User: The target is a DUF3870 domain-containing protein from an unclassified Phascolarctobacterium: MLDATQRSSVIFSAYAKLPSGITAYEVHKVIGVVVEIDMHTGRILQAECTLATKLASDFIAKMLVGYNMNDGLDELNAMIEKHYQASAKKAVLTAVRMLNDKFISHKNGEGIDYYD

The starting antibody Fv, numbered sequentially along each chain, is: VH: EVQLQQSGPELVQPGASVKISCKTSGYSITSFKIHWVKQSHGKSLEWIGGINPKTGSTSYKQSFKDKATLTVDKSSSTAYMELNSLTSEDSAVYYCATLLGWYWGQGTLVTVSA VL: DILLTQSPAILSVSPGERVSFSCRASQSVVAALHWFQQRINGSPRLLIEYADLLESGIPSRFSGSGSGTDFTLTINSVESEDIADYYCQQNYGTPYTFGSGTKLEIK

Predicted complex (target, then binder):
Amino acid sequence: MLDATQRSSVIFSAYAKLPSGITAYEVHKVIGVVVEIDMHTGRILQAECTLATKLASDFIAKMLVGYNMNDGLDELNAMIEKHYQASAKKAVLTAVRMLNDKFISHKNGEGIDYYD
Amino acid sequence: EVQLQQSGPELVQPGASVKISCKTSGYSITSFKIHWVKQSHGKSLEWIGGINPKTGSTSYKQSFKDKATLTVDKSSSTAYMELNSLTSEDSAVYYCATLLGWYWGQGTLVTVSA
Amino acid sequence: DILLTQSPAILSVSPGERVSFSCRASQSVVAALHWFQQRINGSPRLLIEYADLLESGIPSRFSGSGSGTDFTLTINSVESEDIADYYCQQNYGTPYTFGSGTKLEIK
């Protein structure tokens, strides 16, 4: 091994379809969630979302940052379910599940899928 | 409704061990981590550690790593904390909590006396 | 370890007054800062999650603000039932930590 330094963080992204039947005039069909995870600890270091408003994106991001992905999703899903009462809730939960799947795959030495 | 019911007060001698129970109801115990918190008289709250009931994985504050042992019995929906080698400094009220504060037990007073 | 410093240690106010509690973290916890009330002989009670999200069943006179390292809990018009100790707590990183608390007294 020739790498004298090692970065332990990895960026994962996932995109999930918004519910059809929203009466708002939609410009975007999907939402994206992007996280940087410290692979040594499993902790989310940074997070961004492509929700329709900065308020909504920042709101979801603040619950993601600091969360330990090694703990599984039940607690994170509970926090989102409690605090995010908006039409995109199911899409956010789906994106988070997809991020978890990618995180687990990366830990197991499987490939990273950057294009969902 | 979610409840965390702790075992009753303990009066113990120095050097002994005590095992405190925290019985959960109103939700599936495997859904959320159980945390344990110490509060000495007149002192602030101190996180002892937590347990993931689904996996049994534990984490501890360094100062409690050799003092406390956290376990869970899924079939009885009960979490446990065992404190060993008790000294007077271990006299405190001990709480279990889930989601680190959404729900708290009523507390268990442990008194260590000669 | 992330140190949470609460100030002042004691707040003494008259009923109806506005009061603010300060919590400063030794490093950024982003918004992973929560506020608890503890009345004498009671268990801690969650008031505010994630700096500013008021818990269901908590009176609207309570509010929270801040992010990063500086956080504030505010009671708009203090009532006698608010006599308690107030703690901030972070779950951004392990070990999770609590502030030393601020005691609220009513004159």

Model: None of these binders has been made or tested, so every structure and binding effect is a prediction.

User: VL Tyr50 rests on target Met63 and Met79, VL Leu53 on target Phe59 and His83, and VL Tyr92 on target Arg43 and Gly66. Is VL Y50N/L53P/Y92F bad news for binding?

Model: Yes, predicted binding is far worse, and no reliable complex emerges. Asparagine and proline probably cover the target's greasy helical patch poorly, though no swap is tested alone.

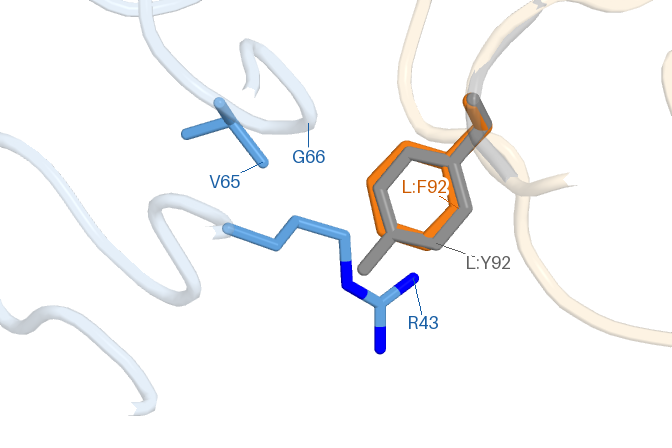
VL Y92F, overlaid on the earlier pose near target Arg43, Val65 and Gly66, with the old side chain gray, the new orange and the target blue. In every panel, a dashed line is a polar contact in that particular model; the description keeps to bonds found in a majority of the models.

User: VH Leu99 lies against target Glu75, and VL Glu49 pairs with target Lys82 and His83. Does VH L99W with VL E49R/Y50H/L53E improve recognition?

Model: No, predicted recognition worsens greatly, with no dependable pose. Arginine would face a like charge in target Lys82, while the other VL swaps make hydrophobic contacts more polar.

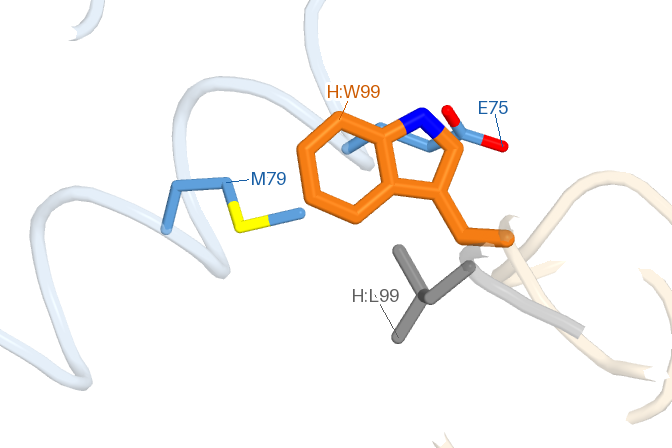
VH L99W, overlaid on the earlier pose near target Glu75 and Met79.

User: VH Phe32 contacts target Glu75 and Ala78, and VL Glu55 forms a salt bridge with target Lys82. Does VH F32W/L99D with VL E55S make the binder stick better?

Model: No, it is expected to bind far worse, and its placement is uncertain. Serine gives up the bridge, and VH Asp99 may repel target Glu75.

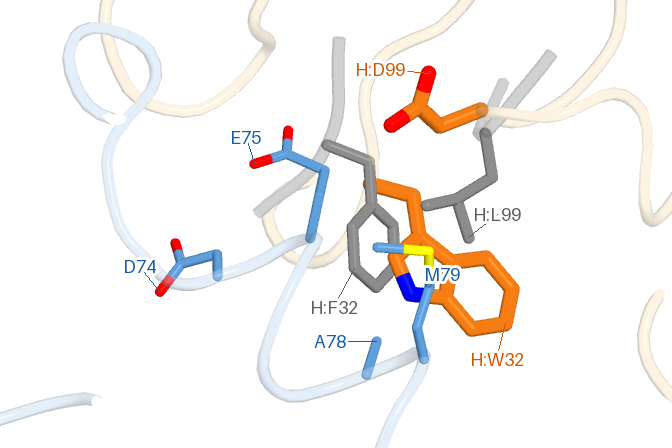
VH F32W/L99D near target Asp74, Glu75, Ala78 and Met79.

User: VL Thr94 has no lasting target contact, unlike the two VL tyrosines already described. Should VL Y50F/Y92F/T94D be avoided?

Model: No, it boosts predicted binding and becomes the best design so far. VL Phe50 keeps both target methionines and adds target Lys62, which VL Leu53 now reaches too. VL Phe92 shifts to target Val65, and VL Asp94 bridges to target Arg43. The new charge pair plausibly helps, but the swaps share the credit.

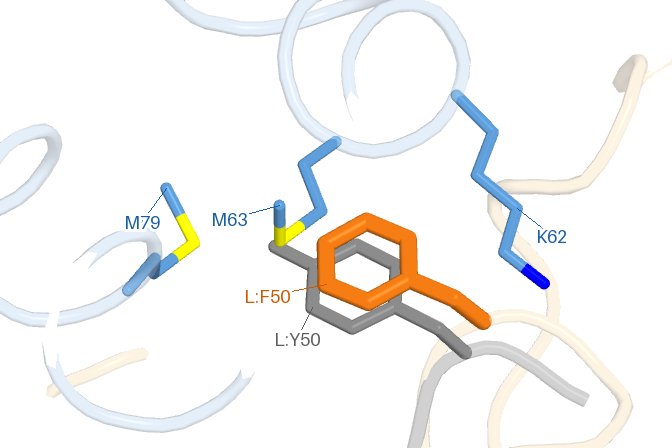
VL Y50F near target Lys62, Met63 and Met79.

User: VL Ala31 also touches target Lys62. Does VH L99N with VL A31W/L53N/D94Y retain, exceed or fall short of the best design so far?

Model: Its predicted binding falls far short, without a trustworthy pose. Tyrosine cannot keep the salt bridge to target Arg43, and asparagine probably suits target Phe59 less than leucine does.

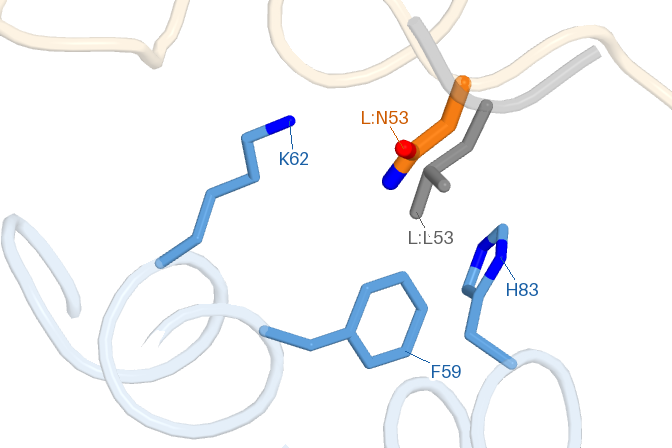
VL L53N near target Phe59, Lys62 and His83.

User: VH Lys33 bridges to target Asp71 and makes a backbone hydrogen bond with target Glu75. Is VH F32E/K33P with VL E49S bad news?

Model: Yes, modelled binding drops sharply and no convincing complex forms. The swaps remove partners for target Asp71 and Lys82, and likely place an acid beside target Glu75.

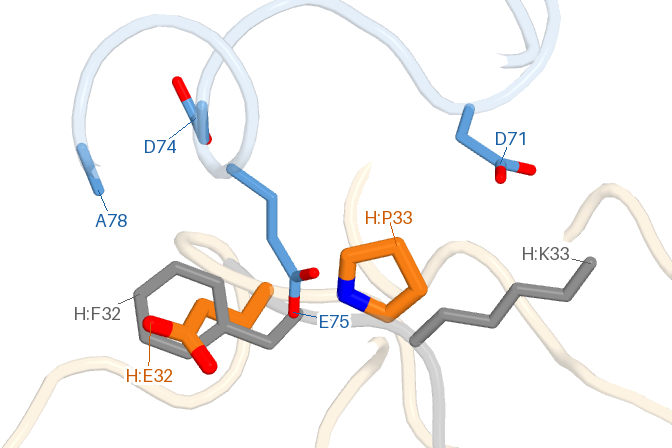
VH F32E/K33P near target Asp71, Asp74, Glu75 and Ala78.

User: VH Asn52 grazes target Asn70 and Asp71, VH Lys54 grazes target Asp74, and VL Asp52 bridges to target Lys62. Does VH N52S/K54N with VL D52Y/L53S improve recognition?

Model: No, computed recognition is far worse, and the pose is unresolved. Losing both the VL salt bridge and the leucine against target Phe59 may explain it.

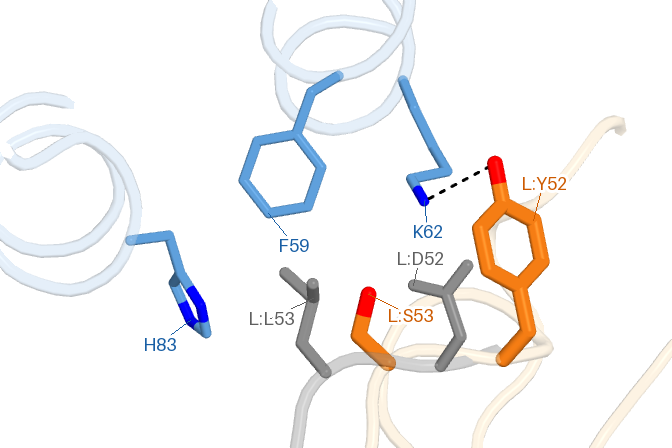
VL D52Y/L53S near target Phe59, Lys62 and His83.

User: VH Ser31 brushes target Asp74 and Glu75, and VL Ala32 brushes target Val65. Does VH S31H/N52G with VL A31W/A32M stick better?

Model: No, predicted binding is worse. The larger side chains gain little beyond a faint touch on target Gly66, and VH Gly52 loses contact. VL Leu53 leaves target Lys62 and VL Phe92 leaves target Val65, suggesting that the bulk unsettles neighboring packing.

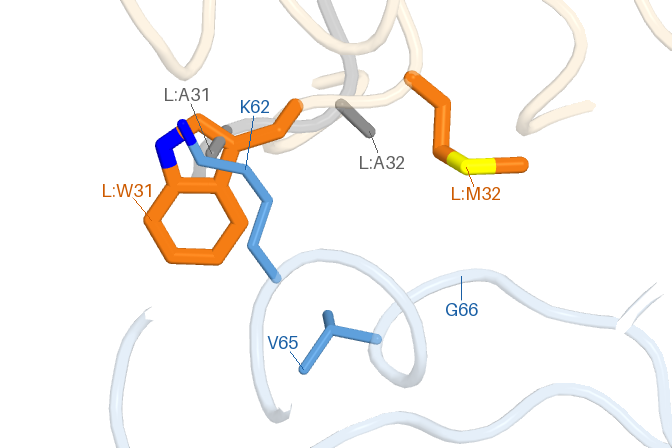
VL A31W/A32M near target Lys62, Val65 and Gly66.

User: VH Thr55 and Ser57 make no steady contact, while VL Leu53 covers target Phe59, Lys62 and His83. Should VH T55N/S57R with VL L53I be avoided?

Model: No, predicted binding improves, making this the best design so far. VH Arg57 lies against target Asn70 and bridges to target Asp71, and VH Asn55 just reaches target Asn70. VL Ile53 keeps target Phe59 and Lys62 but loses His83. Another positive charge probably suits this acidic stretch.

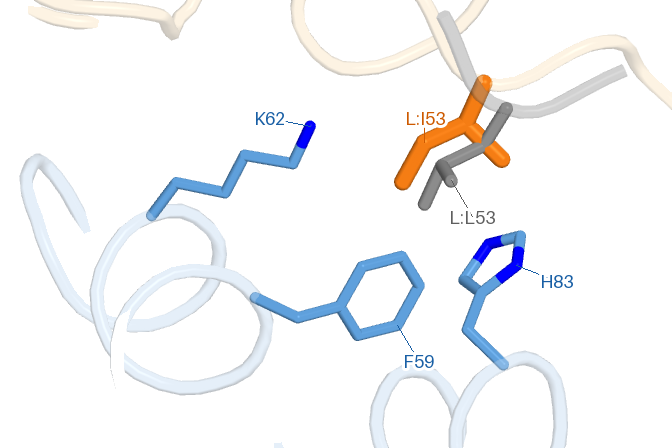
VL L53I near target Phe59, Lys62 and His83.

User: VH Lys33 and VL Asp52 still hold their salt bridges, and VL Ala32 still skims target Val65. Does VH K33H with VL A32M/D52K match the best design so far?

Model: It falls far short in the predictions, with no credible pose. Mostly neutral histidine is a poor partner for target Asp71, and VL Lys52 likely repels target Lys62.

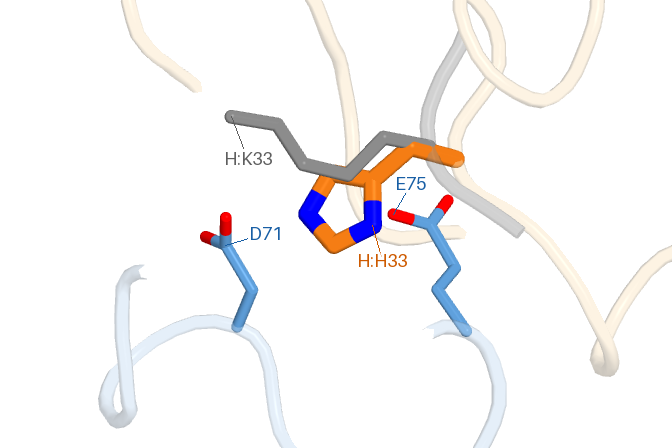
VH K33H near target Asp71 and Glu75.

User: VH Trp102 sits on target Ala78, Met79 and Lys82, while VH Lys33 and Arg57 share target Asp71. Is VH K33R/R57D/W102D bad news?

Model: Yes, expected binding is much worse. VH Arg33 keeps the bridge but loses target Glu75, and neither new aspartate holds a contact. Reversing the charge beside target Asp71 is one plausible cause.

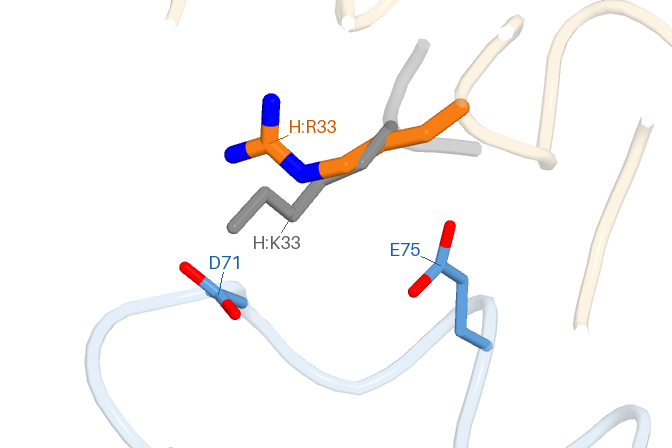
VH K33R near target Asp71 and Glu75.

User: VH Thr30, like VH Ser31, only skims target Asp74. Does VH T30W/S31N/W102Y improve recognition?

Model: No, predicted recognition worsens greatly. VH Trp30 and Asn31 remain marginal, VH Tyr102 only grazes target Lys82, and VH Lys33 stops packing against target Glu75. The interface thins, but which swap matters is unclear.

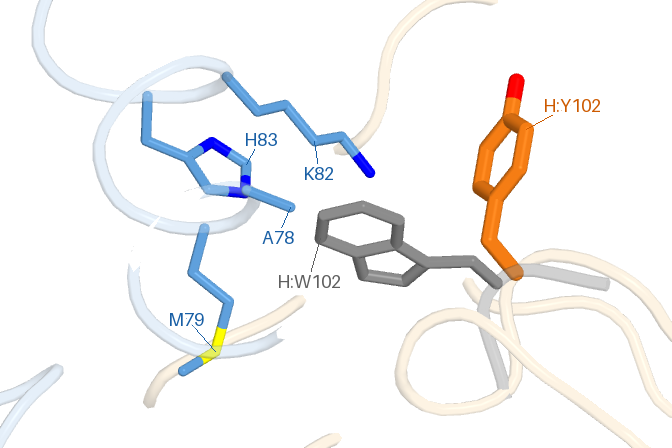
VH W102Y near target Ala78, Met79, Lys82 and His83.

User: VH Ser28 has no regular contact, while VL Val30 rests on target Val65 beside VL Ala32. Does VH S28N with VL V30S/A32S stick better?

Model: Yes, predicted binding improves, and this becomes the best design so far. Both serines merely brush target Val65, and VH Asn28 stays out of contact. VL Ile53 gains target His83 while VH Leu100 loses target Met79. These contacts do not explain the improvement.

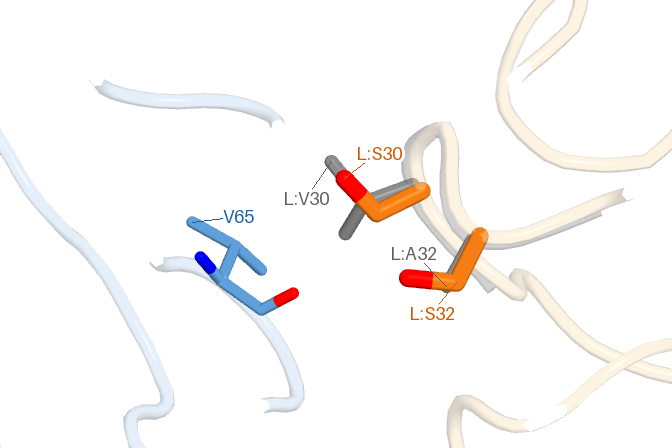
VL V30S/A32S near target Val65.

User: VL Phe50 contacts target Lys62, Met63 and Met79, with a backbone hydrogen bond to that lysine. VH Lys33 and Trp102 keep their partners. Should VH K33A/W102S with VL F50Y be avoided?

Model: Yes, computed binding drops steeply, and the binder docks differently. VH Ala33 meets target Tyr115, VH Ser102 hydrogen-bonds to target Lys17, and VL Tyr50 contacts target Arg97 and Met98. Losing the lysine's anchor on target Asp71 may contribute.

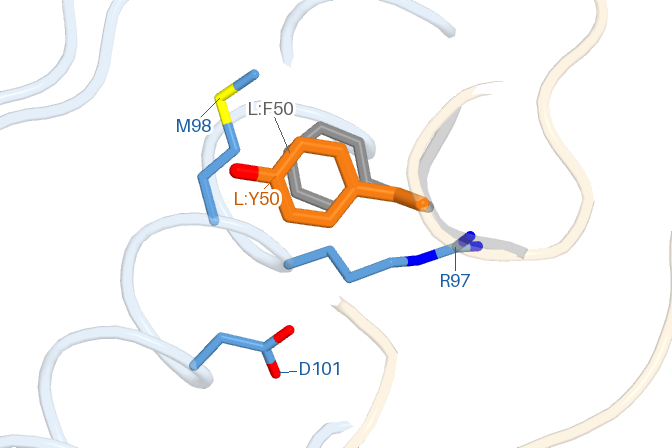
VL F50Y near target Arg97, Met98 and Asp101, with the old binder overlaid on the new pose.

User: VH Ile29 and Thr58 have no steady contacts, VH Trp102 covers target Ala78, Met79 and Lys82, and VL Phe92 now touches target Gly66. How does VH I29F/T58I/W102S with VL F92L compare with the best design so far?

Model: Its predicted binding exceeds it, so it is carried forward. VL Leu92 packs against target Val65 and makes a backbone hydrogen bond with target Arg43. VH Ser31 and Asn55 gain hydrogen bonds to target Asp74 and the Asn70 backbone, respectively. VH Phe29 and Ile58 stay out of contact, VH Leu99 leaves target Glu75, and VH Ser102 only grazes target Lys82. The tryptophan thus appears dispensable, perhaps offset by the new bonds.

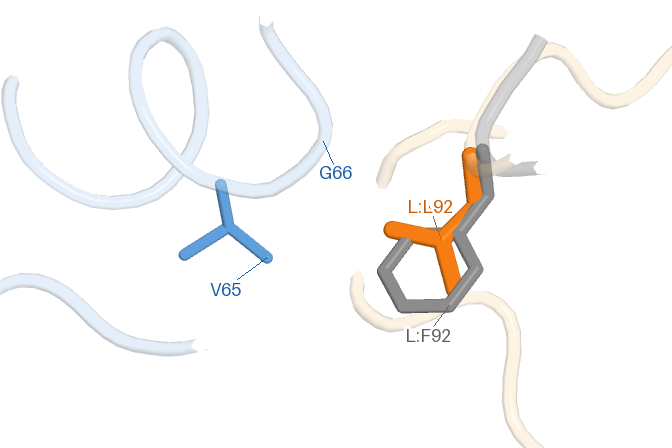
VL F92L near target Val65 and Gly66.

User: VH Asn28 has no lasting contact, VH Leu100 lies on target Glu75 and Met79, and VL Phe50 keeps its partners. Is VH N28D/L100S with VL F50Y bad news?

Model: Yes, predicted binding is worse. VL Tyr50 preserves the phenylalanine's contacts and VH Asp28 makes none, but VH Ser100 scarcely reaches the leucine's partners. That lost packing is the likeliest cause.

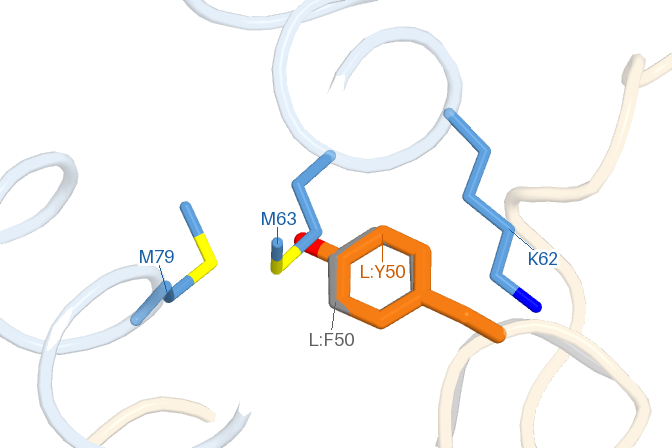
VL F50Y near target Lys62, Met63 and Met79.

User: VH Lys33 and Arg57 bridge to target Asp71, and VL Asp52 to target Lys62. Does VH K33R/R57K with VL D52Y improve recognition?

Model: No, modelled recognition is far worse. VH Arg33 keeps its bridge, but VH Lys57 only brushes target Asn70 and Asp71, and VL Tyr52 touches target Lys62 without a charge pair. VH Asn55 loses its hydrogen bond, and VL Phe50 loses target Lys62. Side-chain reach seems to matter as well as charge.

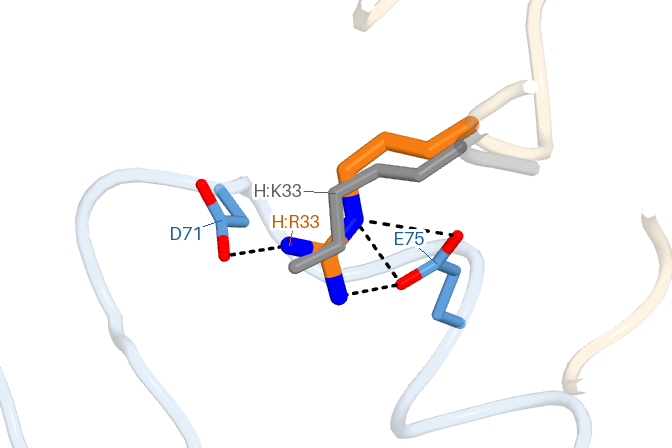
VH K33R near target Asp71 and Glu75.

User: VL Gly93 skims target Arg43, VL Leu92 holds target Arg43 and Val65, and VL Phe50 covers the target methionines. Does VL F50E/L92S/G93Y stick better?

Model: No, predicted binding is far worse. VL Glu50 only grazes target Lys62, and VL Ser92 and Tyr93 only graze target Arg43. VL Glu49 gains packing on target His83, but VL Asp94 loses its bridge and VL Ile53 leaves target Lys62. An acid probably cannot replace a ring over methionines.

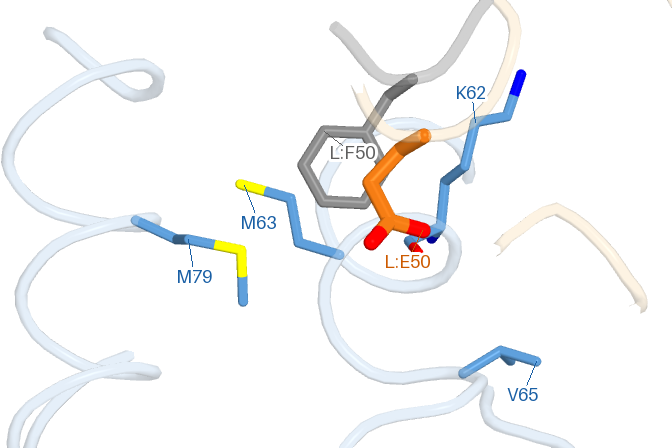
VL F50E near target Lys62, Met63, Val65 and Met79.

User: Which design is best overall?

Model: It carries VH S28N/I29F/T55N/S57R/T58I/W102S and VL V30S/A32S/Y50F/L53I/Y92L/T94D. It has a confident modelled interface and is predicted to bind far better than the start: VH: EVQLQQSGPELVQPGASVKISCKTSGYNFTSFKIHWVKQSHGKSLEWIGGINPKNGRISYKQSFKDKATLTVDKSSSTAYMELNSLTSEDSAVYYCATLLGSYWGQGTLVTVSA VL: DILLTQSPAILSVSPGERVSFSCRASQSVSASLHWFQQRINGSPRLLIEFADILESGIPSRFSGSGSGTDFTLTINSVESEDIADYYCQQNLGDPYTFGSGTKLEIK

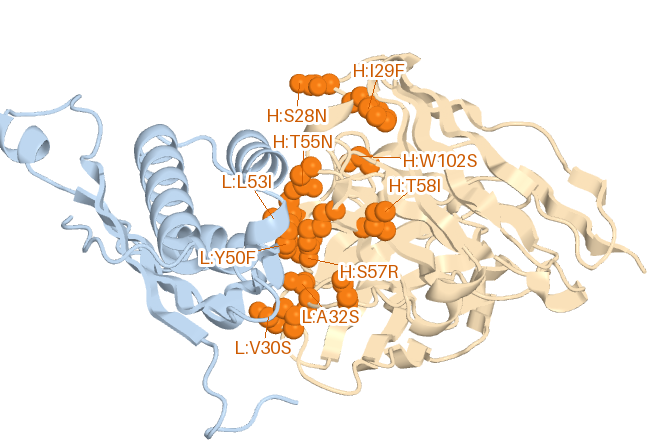
The final complex, with the target pale blue, the binder pale orange and side chains changed from the start as orange spheres.

User: What does this target want from a binder?

Model: The predictions favor hydrophobic packing flanked by matched charges. Target Phe59, Met63 and Met79 suit a ring at VL 50 and aliphatic side chains at VL 53 and VH 100, while VL Leu92 covers target Val65.

Target Asp71, Asp74 and Glu75 suit VH Lys33, Lys54 and Arg57, supported by VH Phe32 and hydrogen bonds from VH Ser31, Asn52 and Asn55. The target's basic residues favor acids: VL Glu49 and Glu55 for Lys82, VL Asp52 for Lys62, and VL Asp94 for Arg43.

The predictions disfavor replacing VH Lys33, removing or reversing those charges, putting polar residues on the hydrophobic patch, and adding bulk at VL 31 and 32. Because every mutant combines swaps, each single-position preference remains an inference.